# Substitutions in a minibinder against a nucleotidyltransferase domain

The target is a nucleotidyltransferase domain-containing protein from Methanomicrobiales, or possibly one domain of it. Its site spans helices, strands and loops, mixing hydrophobic side chains with charged groups and exposed backbone.

Target sequence: MKEPDSLKSISVLTPSVLQVIIRRIVAATNPDKIILFGSYATGKPDKDSDLDLLVIMHSSEPRHRRAPIINRALAGLLIPKDILVYTPEEIEEWKDVPLAFITQVMKTGVVVYDKKQKVSEPGPV

Starting 65-residue minibinder: PLSVREQLEKMLGALPPEARELGERYYESGDDEAARREFNEALRRLFGRAIRKEIMRNMRRVLEQ

Predicted structure:
């Protein structure tokens, strides 16, 4: 089976689906990190939950123009999703603001990809 | 470290002027339901659901103190 025919009926994220999502985002953007947050990260999703991902990558685009390249990379995946893109500089700007949304995600989210932590799994060359 | 008020001001200051004013009014109102709805609606026009939910959660947490 090459790819799932459709993912729109899937109410729970599986590890294999997440791996496909991560690989597509990495291929499209070469990010520093991808962080899972929200209900899937806490293990309590319901059928109305979105897949919440934070992608940390360099970009010269305004924030509202960063998501389309990622949405295109995920074309054909019908899982409801909410993709946030922040630059490393933006992350640094907020690090000392514990009440900020992004600081909370950095503290409590699940890192699902880290460019600098792939010691035992070399990425594509 | 920043006080709770200073953190809130920084968070709201990053919003466009209309949304910032509504967030300040919501804070000053002490969690008034109408002010909360107006702020949330302004955030819906600016952000995805995850950011909006977290902003609203943090504001309510501050107001409960």
């Amino acid at each position: 089976m090459k790819e799932p025919d459709s993912l729109k009926s899937i109410s729970v994220l599986t590890p294999s689906v997440l791996q496909v999502i991560i690989r597509r985002i990495v291929a499209a953007t070469n990010p520093d990190k991808i962080i899972l947050f929200g209900s899937y990260a806490t293990g309590k999703p319901d059928k109305d939950s979105d897949l919440d991902l934070l992608v940390i990558m360099h970009s010269s685009e305004p924030r509202h123009r960063r998501a389309p390249i990622i949405n295109r990379a995920l074309a054909g995946l019908l899982i409801p999703k909410d993709i946030l893109v922040y630059t490393p500089e933006e992350i640094e700007e907020w690090k000392d603001v514990p009440l900020a949304f992004i600081t909370q995600v950095m503290k409590t989210g699940v890192v699902v990809y880290d460019k600098k932590q792939k010691v035992s799994e070399p990425g594509p060359v | 470290p920043l006080s709770v008020r200073e953190q809130l001001e920084k968070m709201l200051g990053a919003l466009p002027p209309e949304a910032r004013e509504l967030g300040e009014r919501y804070y000053e109102s002490g969690d008034d339901e109408a002010a909360r709805r107006e702020f949330n609606e302004a955030l819906r026009r600016l952000f995805g659901r995850a950011i909006r939910k977290e902003i609203m959660r943090n504001m309510r947490r501050v107001l409960e103190q």

Initially, the binder's first helix lies against target Trp94 and the loop from Val97 to Ala100. Its fourth helix meets target Phe37, Asp50, Asp82, Leu84, Leu99 and Phe101.

All structures and binding outcomes here are computed, not measured. Each candidate makes substitutions in the incumbent, the best binder so far, and is compared with it.

## Candidate 1

What happens when I51V and E54S shorten two side chains in the fourth helix?

Predicted affinity increases, and both substitutions are carried forward. Binder Val51 keeps isoleucine's contact with target Phe101 while exchanging Leu84 for Phe37. Binder Ser54 gives up glutamate's packing against target Phe101 and hydrogen-bonds to Gln104. A small hydroxyl plausibly suits that amide, but neither substitution is isolated.

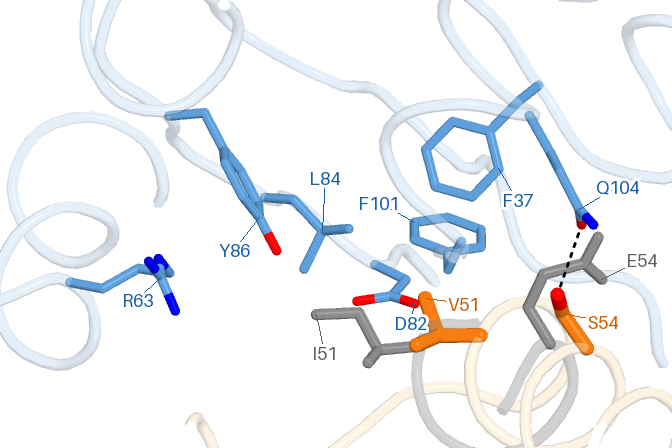
I51V and E54S near target Phe37, Leu84, Phe101 and Gln104, with old side chains gray, new ones orange and target residues blue. Only one of the repeated predictions is pictured each time, with dashes for its possible hydrogen bonds; the description keeps to bonds found in a majority of the models.

## Candidate 2

How do two isoleucines, M11I and V51I, fare?

Predicted affinity decreases sharply. In the incumbent, Met11 rests on target Leu99 and Ala100, and Val51 on target Phe37 and Phe101. Isoleucine is less flexible than methionine and larger than valine, so either fit might suffer, but the candidate cannot be placed reliably enough to tell.

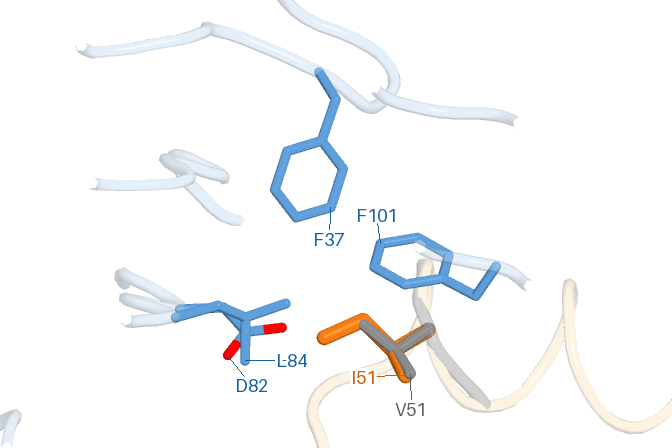
V51I laid onto the earlier pose, near target Phe37, Leu84 and Phe101.

## Candidate 3

What follows from S3T together with S54E?

There is a decrease in predicted affinity. Binder position 3, in a loop, makes no lasting target contact either way. Binder Glu54 lies against target Phe101 and Gln104 but lacks serine's hydrogen bond to the latter. That loss may outweigh a new contact between binder Ala50 and target Asp52.

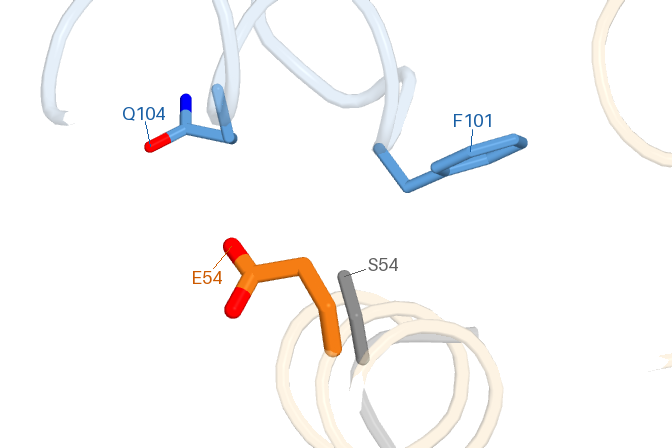
S54E beside target Phe101 and Gln104.

## Candidate 4

What does added bulk from A14V and F47W do?

It decreases predicted affinity. Binder Val14, in the first helix, touches target Trp94 as alanine does, and neither aromatic at binder loop position 47 steadily engages the target. Binder Ser54 even gains packing against target Phe101, so the contacts leave this result unexplained.

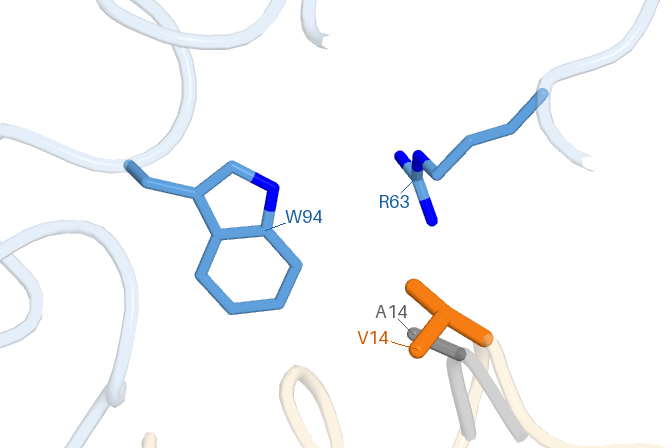
A14V with target Arg63 and Trp94.

## Candidate 5

How does the binder respond to V4A and A14R in its first helix?

Predicted affinity is about unchanged, and the incumbent stays. Binder position 4 still only grazes target Leu99. Binder Arg14 retains contact with target Trp94 and adds a salt bridge to Glu93. The pose shifts: binder Arg49 gains salt bridges to target Asp50 and Asp82, while other fourth-helix residues lose contacts with target Phe37, Phe101 and Gln104. Gains and losses may cancel.

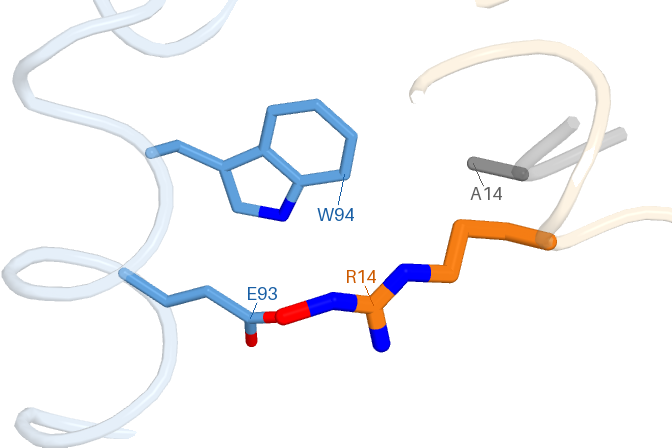
A14R beside target Glu93 and Trp94.

## Candidate 6

What is the effect of L2A with V51L?

Predicted affinity decreases, and the binder's placement becomes uncertain. The incumbent's Leu2, in a loop, merely brushes target Val97, whereas its Val51 sits against target Phe37 and Phe101. The longer leucine may fit those rings less well, although L2A could contribute.

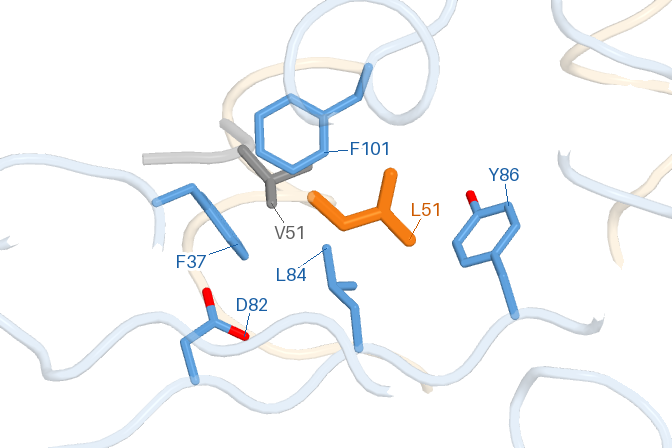
V51L near target Phe37, Leu84 and Phe101.

## Candidate 7

What does Q7L do on its own?

It produces a large decrease in predicted affinity, with no dependable pose. Binder Gln7, in the first helix, packs against target Val97 and Leu99 and hydrogen-bonds to the Leu99 backbone. Leucine's side chain can pack but cannot make that bond, suggesting that this hydrophobic loop also needs a polar partner.

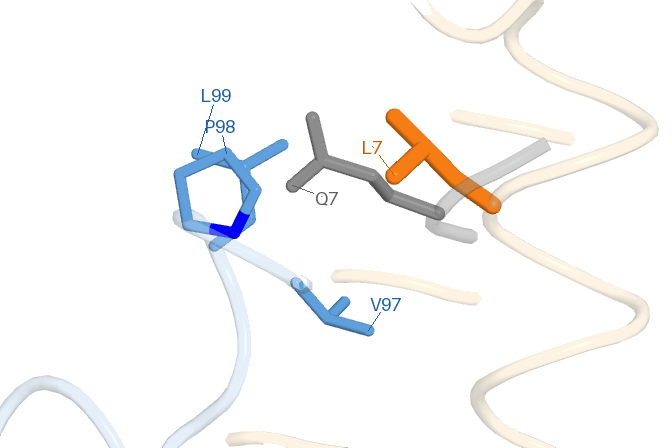
Q7L beside target Val97, Pro98 and Leu99.

## Candidate 8

How do M11G and N58H, one in each contacting helix, affect the design?

Predicted affinity decreases steeply, and no clear arrangement emerges. Glycine removes the side chain with which binder Met11 covers target Leu99 and Ala100, and it tends to destabilize helices. Histidine may disturb the hydrogen bond from binder Asn58 to the target's Leu99 backbone. Either could be responsible.

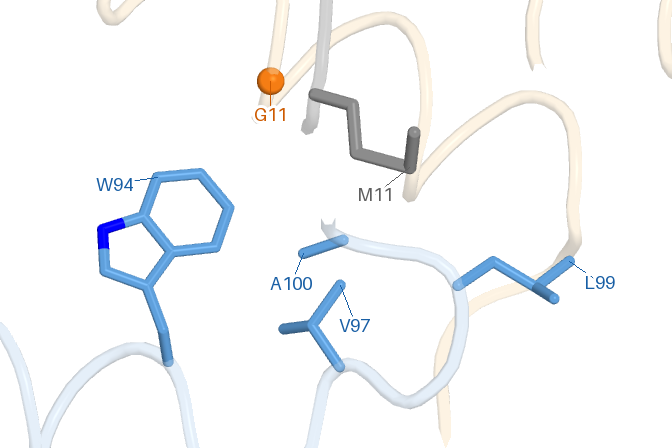
M11G near target Trp94, Leu99 and Ala100.

## Candidate 9

What comes of Q7E and F47Y?

The pair decreases predicted affinity. Binder Glu7 keeps glutamine's packing and its modelled hydrogen bond to the target's Leu99 backbone, and also touches Pro98. Binder position 47 remains without a steady partner. The contacts offer no clear cause, though placing a charge against a hydrophobic loop could be costly.

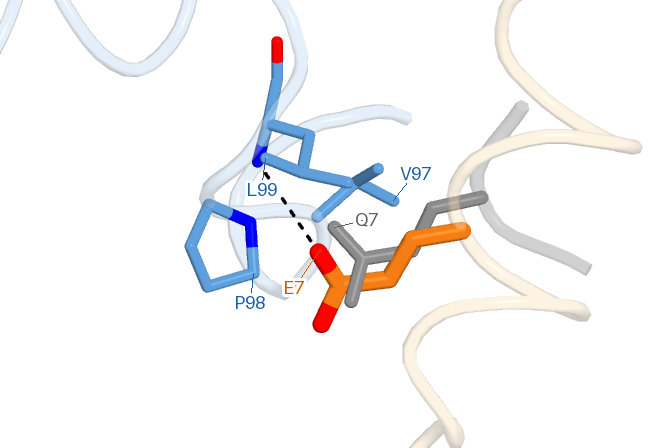
Q7E with target Val97, Pro98 and Leu99.

## Candidate 10

Where do V4L and Q7M take the design?

Predicted affinity decreases greatly, leaving the pose unresolved. Binder Val4 hardly reaches target Leu99, while binder Gln7 bonds to its backbone. Methionine has similar reach to glutamine but no amide, so the explanation offered for Q7L fits, without excluding an effect of V4L.

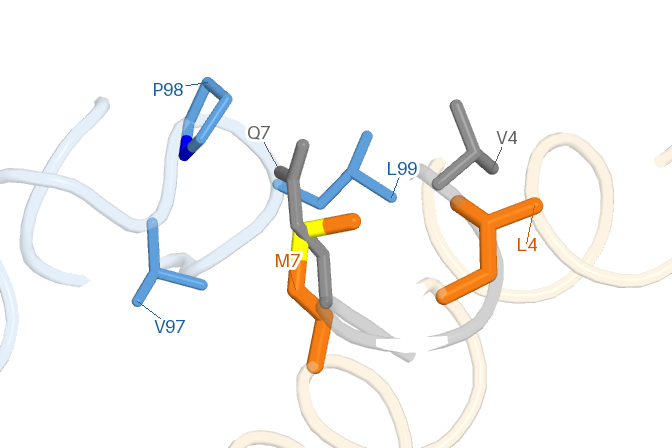
Q7M and V4L near target Val97, Pro98 and Leu99.

## Candidate 11

What happens with N58S alone, in the fourth helix?

Predicted affinity increases, making this the incumbent. Binder Ser58 preserves asparagine's packing and backbone hydrogen bond with target Leu99 and adds a hydrogen bond to Gln104. Binder Ser54 also gains contact with target Phe101. The smaller polar side chain may let the helix settle more snugly.

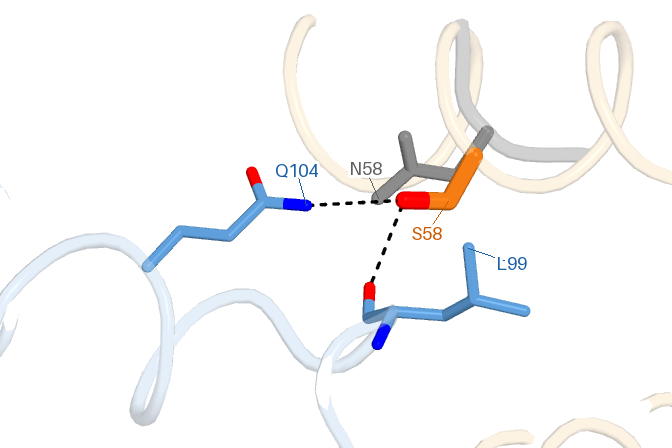
N58S beside target Leu99 and Gln104.

## Candidate 12

How does M11I combined with S58R compare?

The decrease in predicted affinity is large, and the complex cannot be modelled with confidence. Arginine may be too long for the space where binder Ser58 bonds to target Leu99 and Gln104. M11I could also alter packing against target Leu99 and Ala100, so the cause remains open.

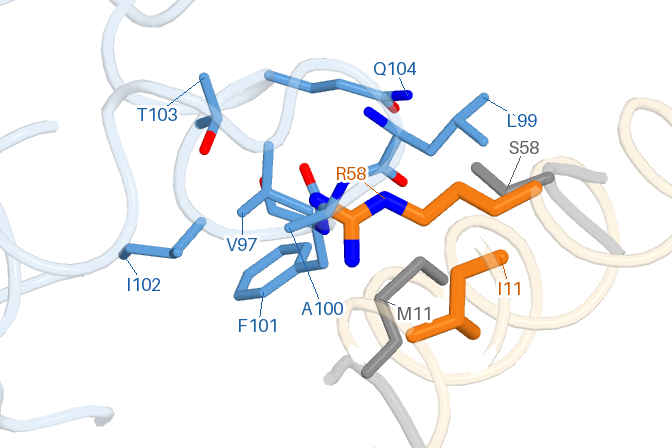
M11I and S58R laid onto the earlier pose, near target Leu99, Ala100 and Gln104.

## Candidate 13

What results when Q7H and R61F introduce rings?

Predicted affinity decreases sharply, with no trustworthy placement. Binder Arg61, in the fourth helix, has only glancing contact with target Leu99 in the incumbent. Histidine can form hydrogen bonds, but may not reach the target's Leu99 backbone as binder Gln7 does. The two effects cannot be separated.

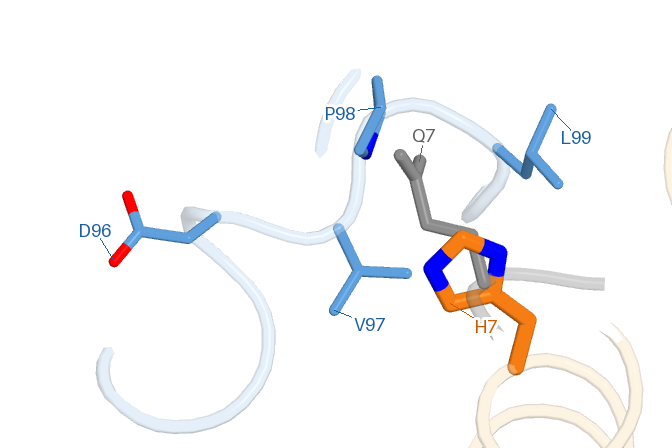
Q7H beside the target loop from Asp96 to Leu99.

## Candidate 14

What do L2R, Q7F and R61I do together?

They greatly decrease predicted affinity and leave the binding geometry uncertain. Binder Leu2 only skims target Asp96 and Val97, as binder Arg61 does target Leu99. Losing the binder's Gln7 amide is again a plausible cause, though all three changes may matter.

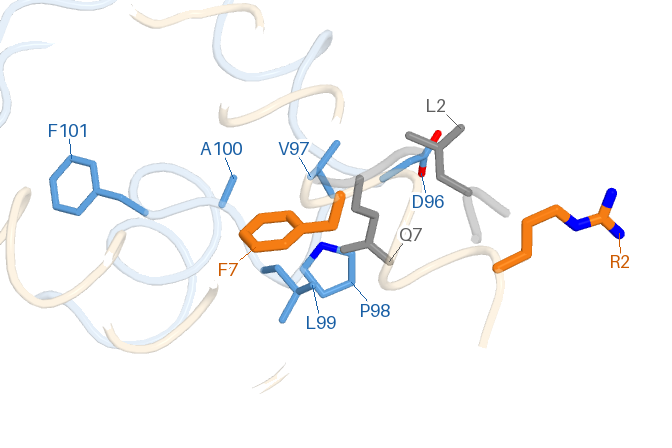
Q7F and L2R laid onto the earlier pose, near target Asp96, Val97 and Leu99.

## Candidate 15

What if V51I and S54E restore two starting residues while binder Ser58 remains?

Predicted affinity increases greatly, and this candidate becomes the incumbent. The pose shifts. Binder position 51 leaves target Phe101 for Arg63 and His64. Binder Glu54 forgoes serine's bond to target Gln104, instead forming a salt bridge with Arg63, hydrogen-bonding to Tyr86 and packing against Leu84, Tyr86 and Phe101. Binder Met11 moves from target Leu99 to Trp94.

Glutamate seems well suited here, with its carbon stem on hydrophobic surface and its carboxylate beside polar partners. Each substitution also appears in an earlier losing candidate, so the benefit may depend on their pairing, on binder Ser58, or on both.

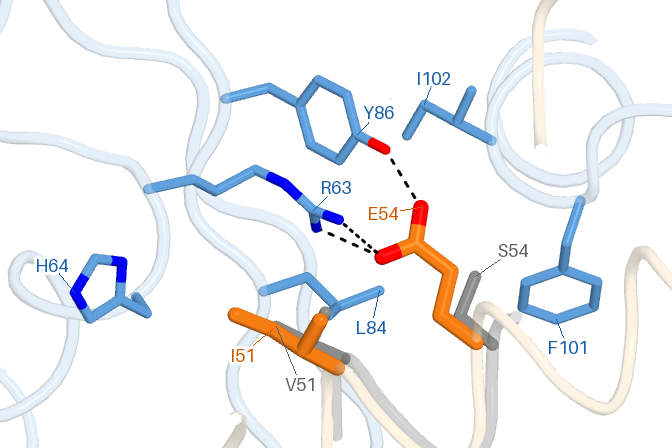
S54E and V51I near target Arg63, His64, Tyr86 and Phe101, with the old binder laid onto the new pose.

## Candidate 16

How do Q7M, F47L and Q65M play out?

A large decrease in predicted affinity follows, without a reliable pose. The incumbent's loop residues Phe47 and Gln65 lie against target His64 and Leu99, respectively, and both contacts could suffer. Q7M also removes the amide that bonds to the target's Leu99 backbone.

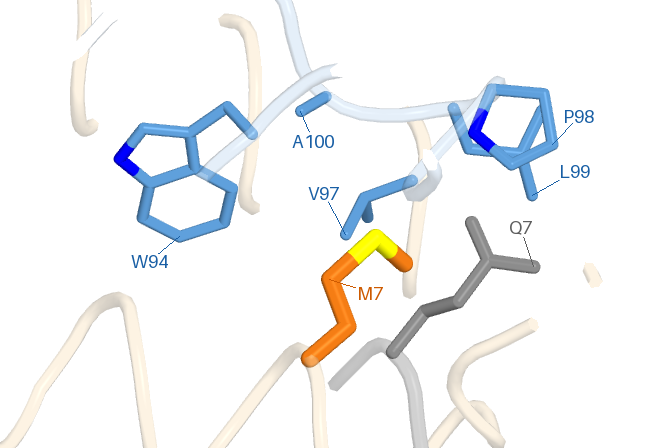
Q7M near target Val97, Pro98 and Leu99.

## Candidate 17

What is the outcome of S3T, M11I and N40R?

Predicted affinity increases, and all three pass into the incumbent. Binder Ile11 touches target Trp94 and Ala100, just as methionine does. Binder positions 3 and 40, the latter in the third helix, lack steady target contacts before and after, so contacts do not explain the gain. M11I also occurs in two earlier losses, where the pose or the accompanying substitutions may account for the difference.

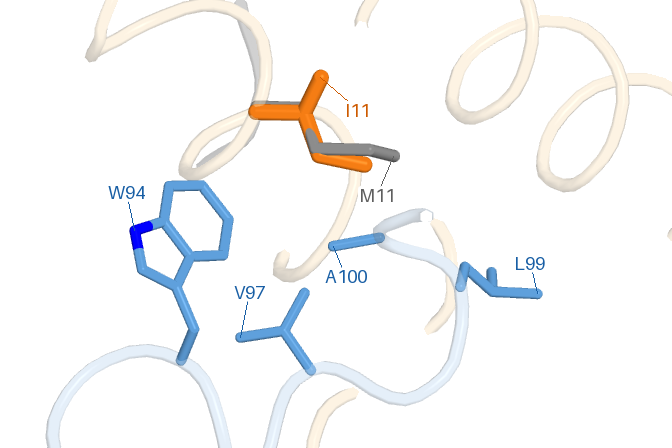
M11I beside target Trp94 and Ala100.

## Candidate 18

What follows from R49K and E54F in the fourth helix?

Predicted affinity decreases steeply, and the pose shifts. Binder Lys49 makes a backbone hydrogen bond with target Asp82 in place of arginine's salt bridges to Asp50 and Asp82. Binder Phe54 rests on target Ala100, Phe101 and Gln104, losing glutamate's links to Arg63 and Tyr86. The new packing apparently cannot replace these polar interactions.

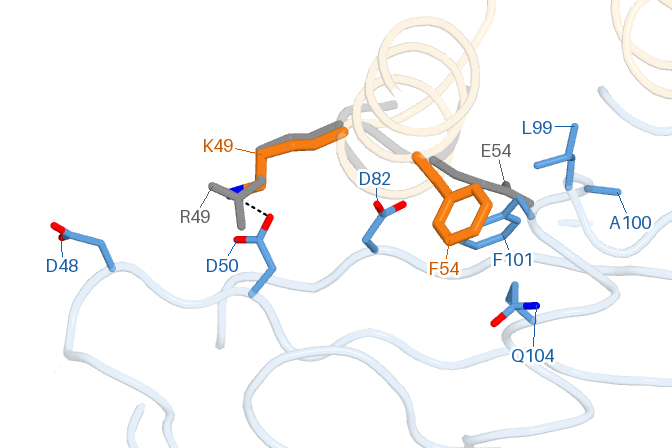
E54F and R49K near target Asp50, Asp82, Phe101 and Gln104, with the old binder laid onto the new pose.

## Candidate 19

How does the design fare with Q7I and I51L?

Predicted affinity decreases by a wide margin. Binder Ile7 still touches target Val97 and Leu99 but loses Pro98 and the backbone hydrogen bond. Binder Leu51 keeps target Arg63 and His64 and adds Leu84. Binder Val4 and Ile11 also lose packing, which hints that the trouble lies along the first helix, though I51L may share in it.

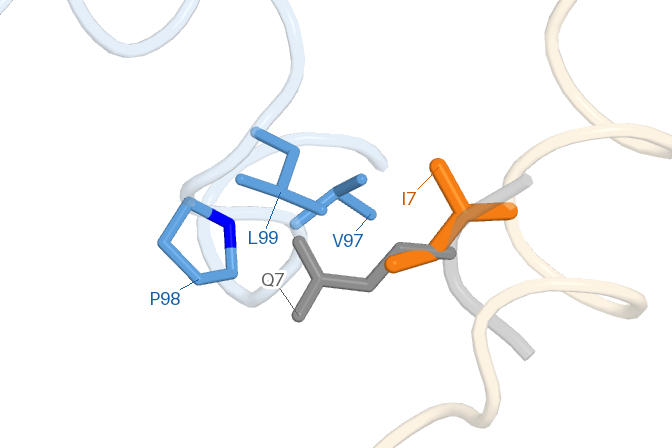
Q7I beside target Val97, Pro98 and Leu99.

## What the target wants from a binder

The best design is candidate 17, whose predicted affinity is greatly increased over the start and whose interface is modelled with confidence. Its net substitutions are S3T, M11I, N40R and N58S.

Final sequence: PLTVREQLEKILGALPPEARELGERYYESGDDEAARREFREALRRLFGRAIRKEIMRSMRRVLEQ

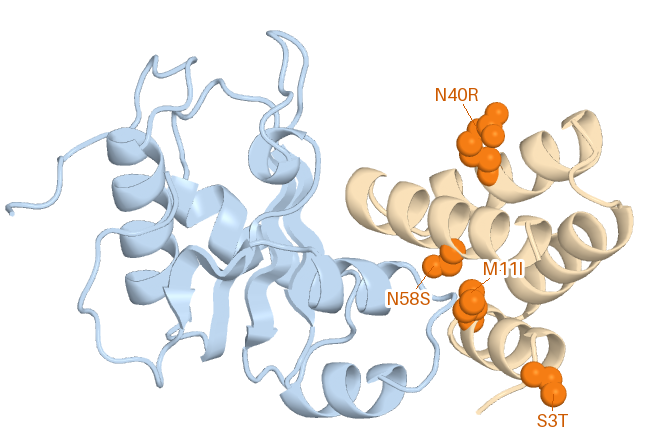
The final complex, with the target pale blue, the binder pale orange and side chains that differ from the start as orange spheres.

On the binder's first helix, the predictions favor glutamine at position 7, which packs along target Val97 to Leu99 while hydrogen-bonding to the backbone. Every candidate replacing it does worse. Binder position 11 suits a hydrophobic side chain, methionine or isoleucine in the final pose, against target Trp94 and Ala100.

On the fourth helix, they favor complementary charges: binder Arg49 and Lys53 facing target Asp50 and Asp82, and binder Glu54 facing target Arg63 and Tyr86. That glutamate does best alongside binder Ile51, which meets target Arg63 and His64, and a small polar serine at binder position 58. In the final model this serine bonds to the target's Phe101 backbone, while binder Arg61 bonds to target Gln104 and the Pro98 and Leu99 backbone.

The predictions argue against hydrophobic, aromatic or acidic replacements for binder Gln7. More tentatively, since these come with other substitutions, they disfavor binder Gly11, Leu51, bulky residues at position 58, and Lys49 paired with Phe54. Overall, they favor hydrophobic packing held in register by backbone hydrogen bonds and salt bridges.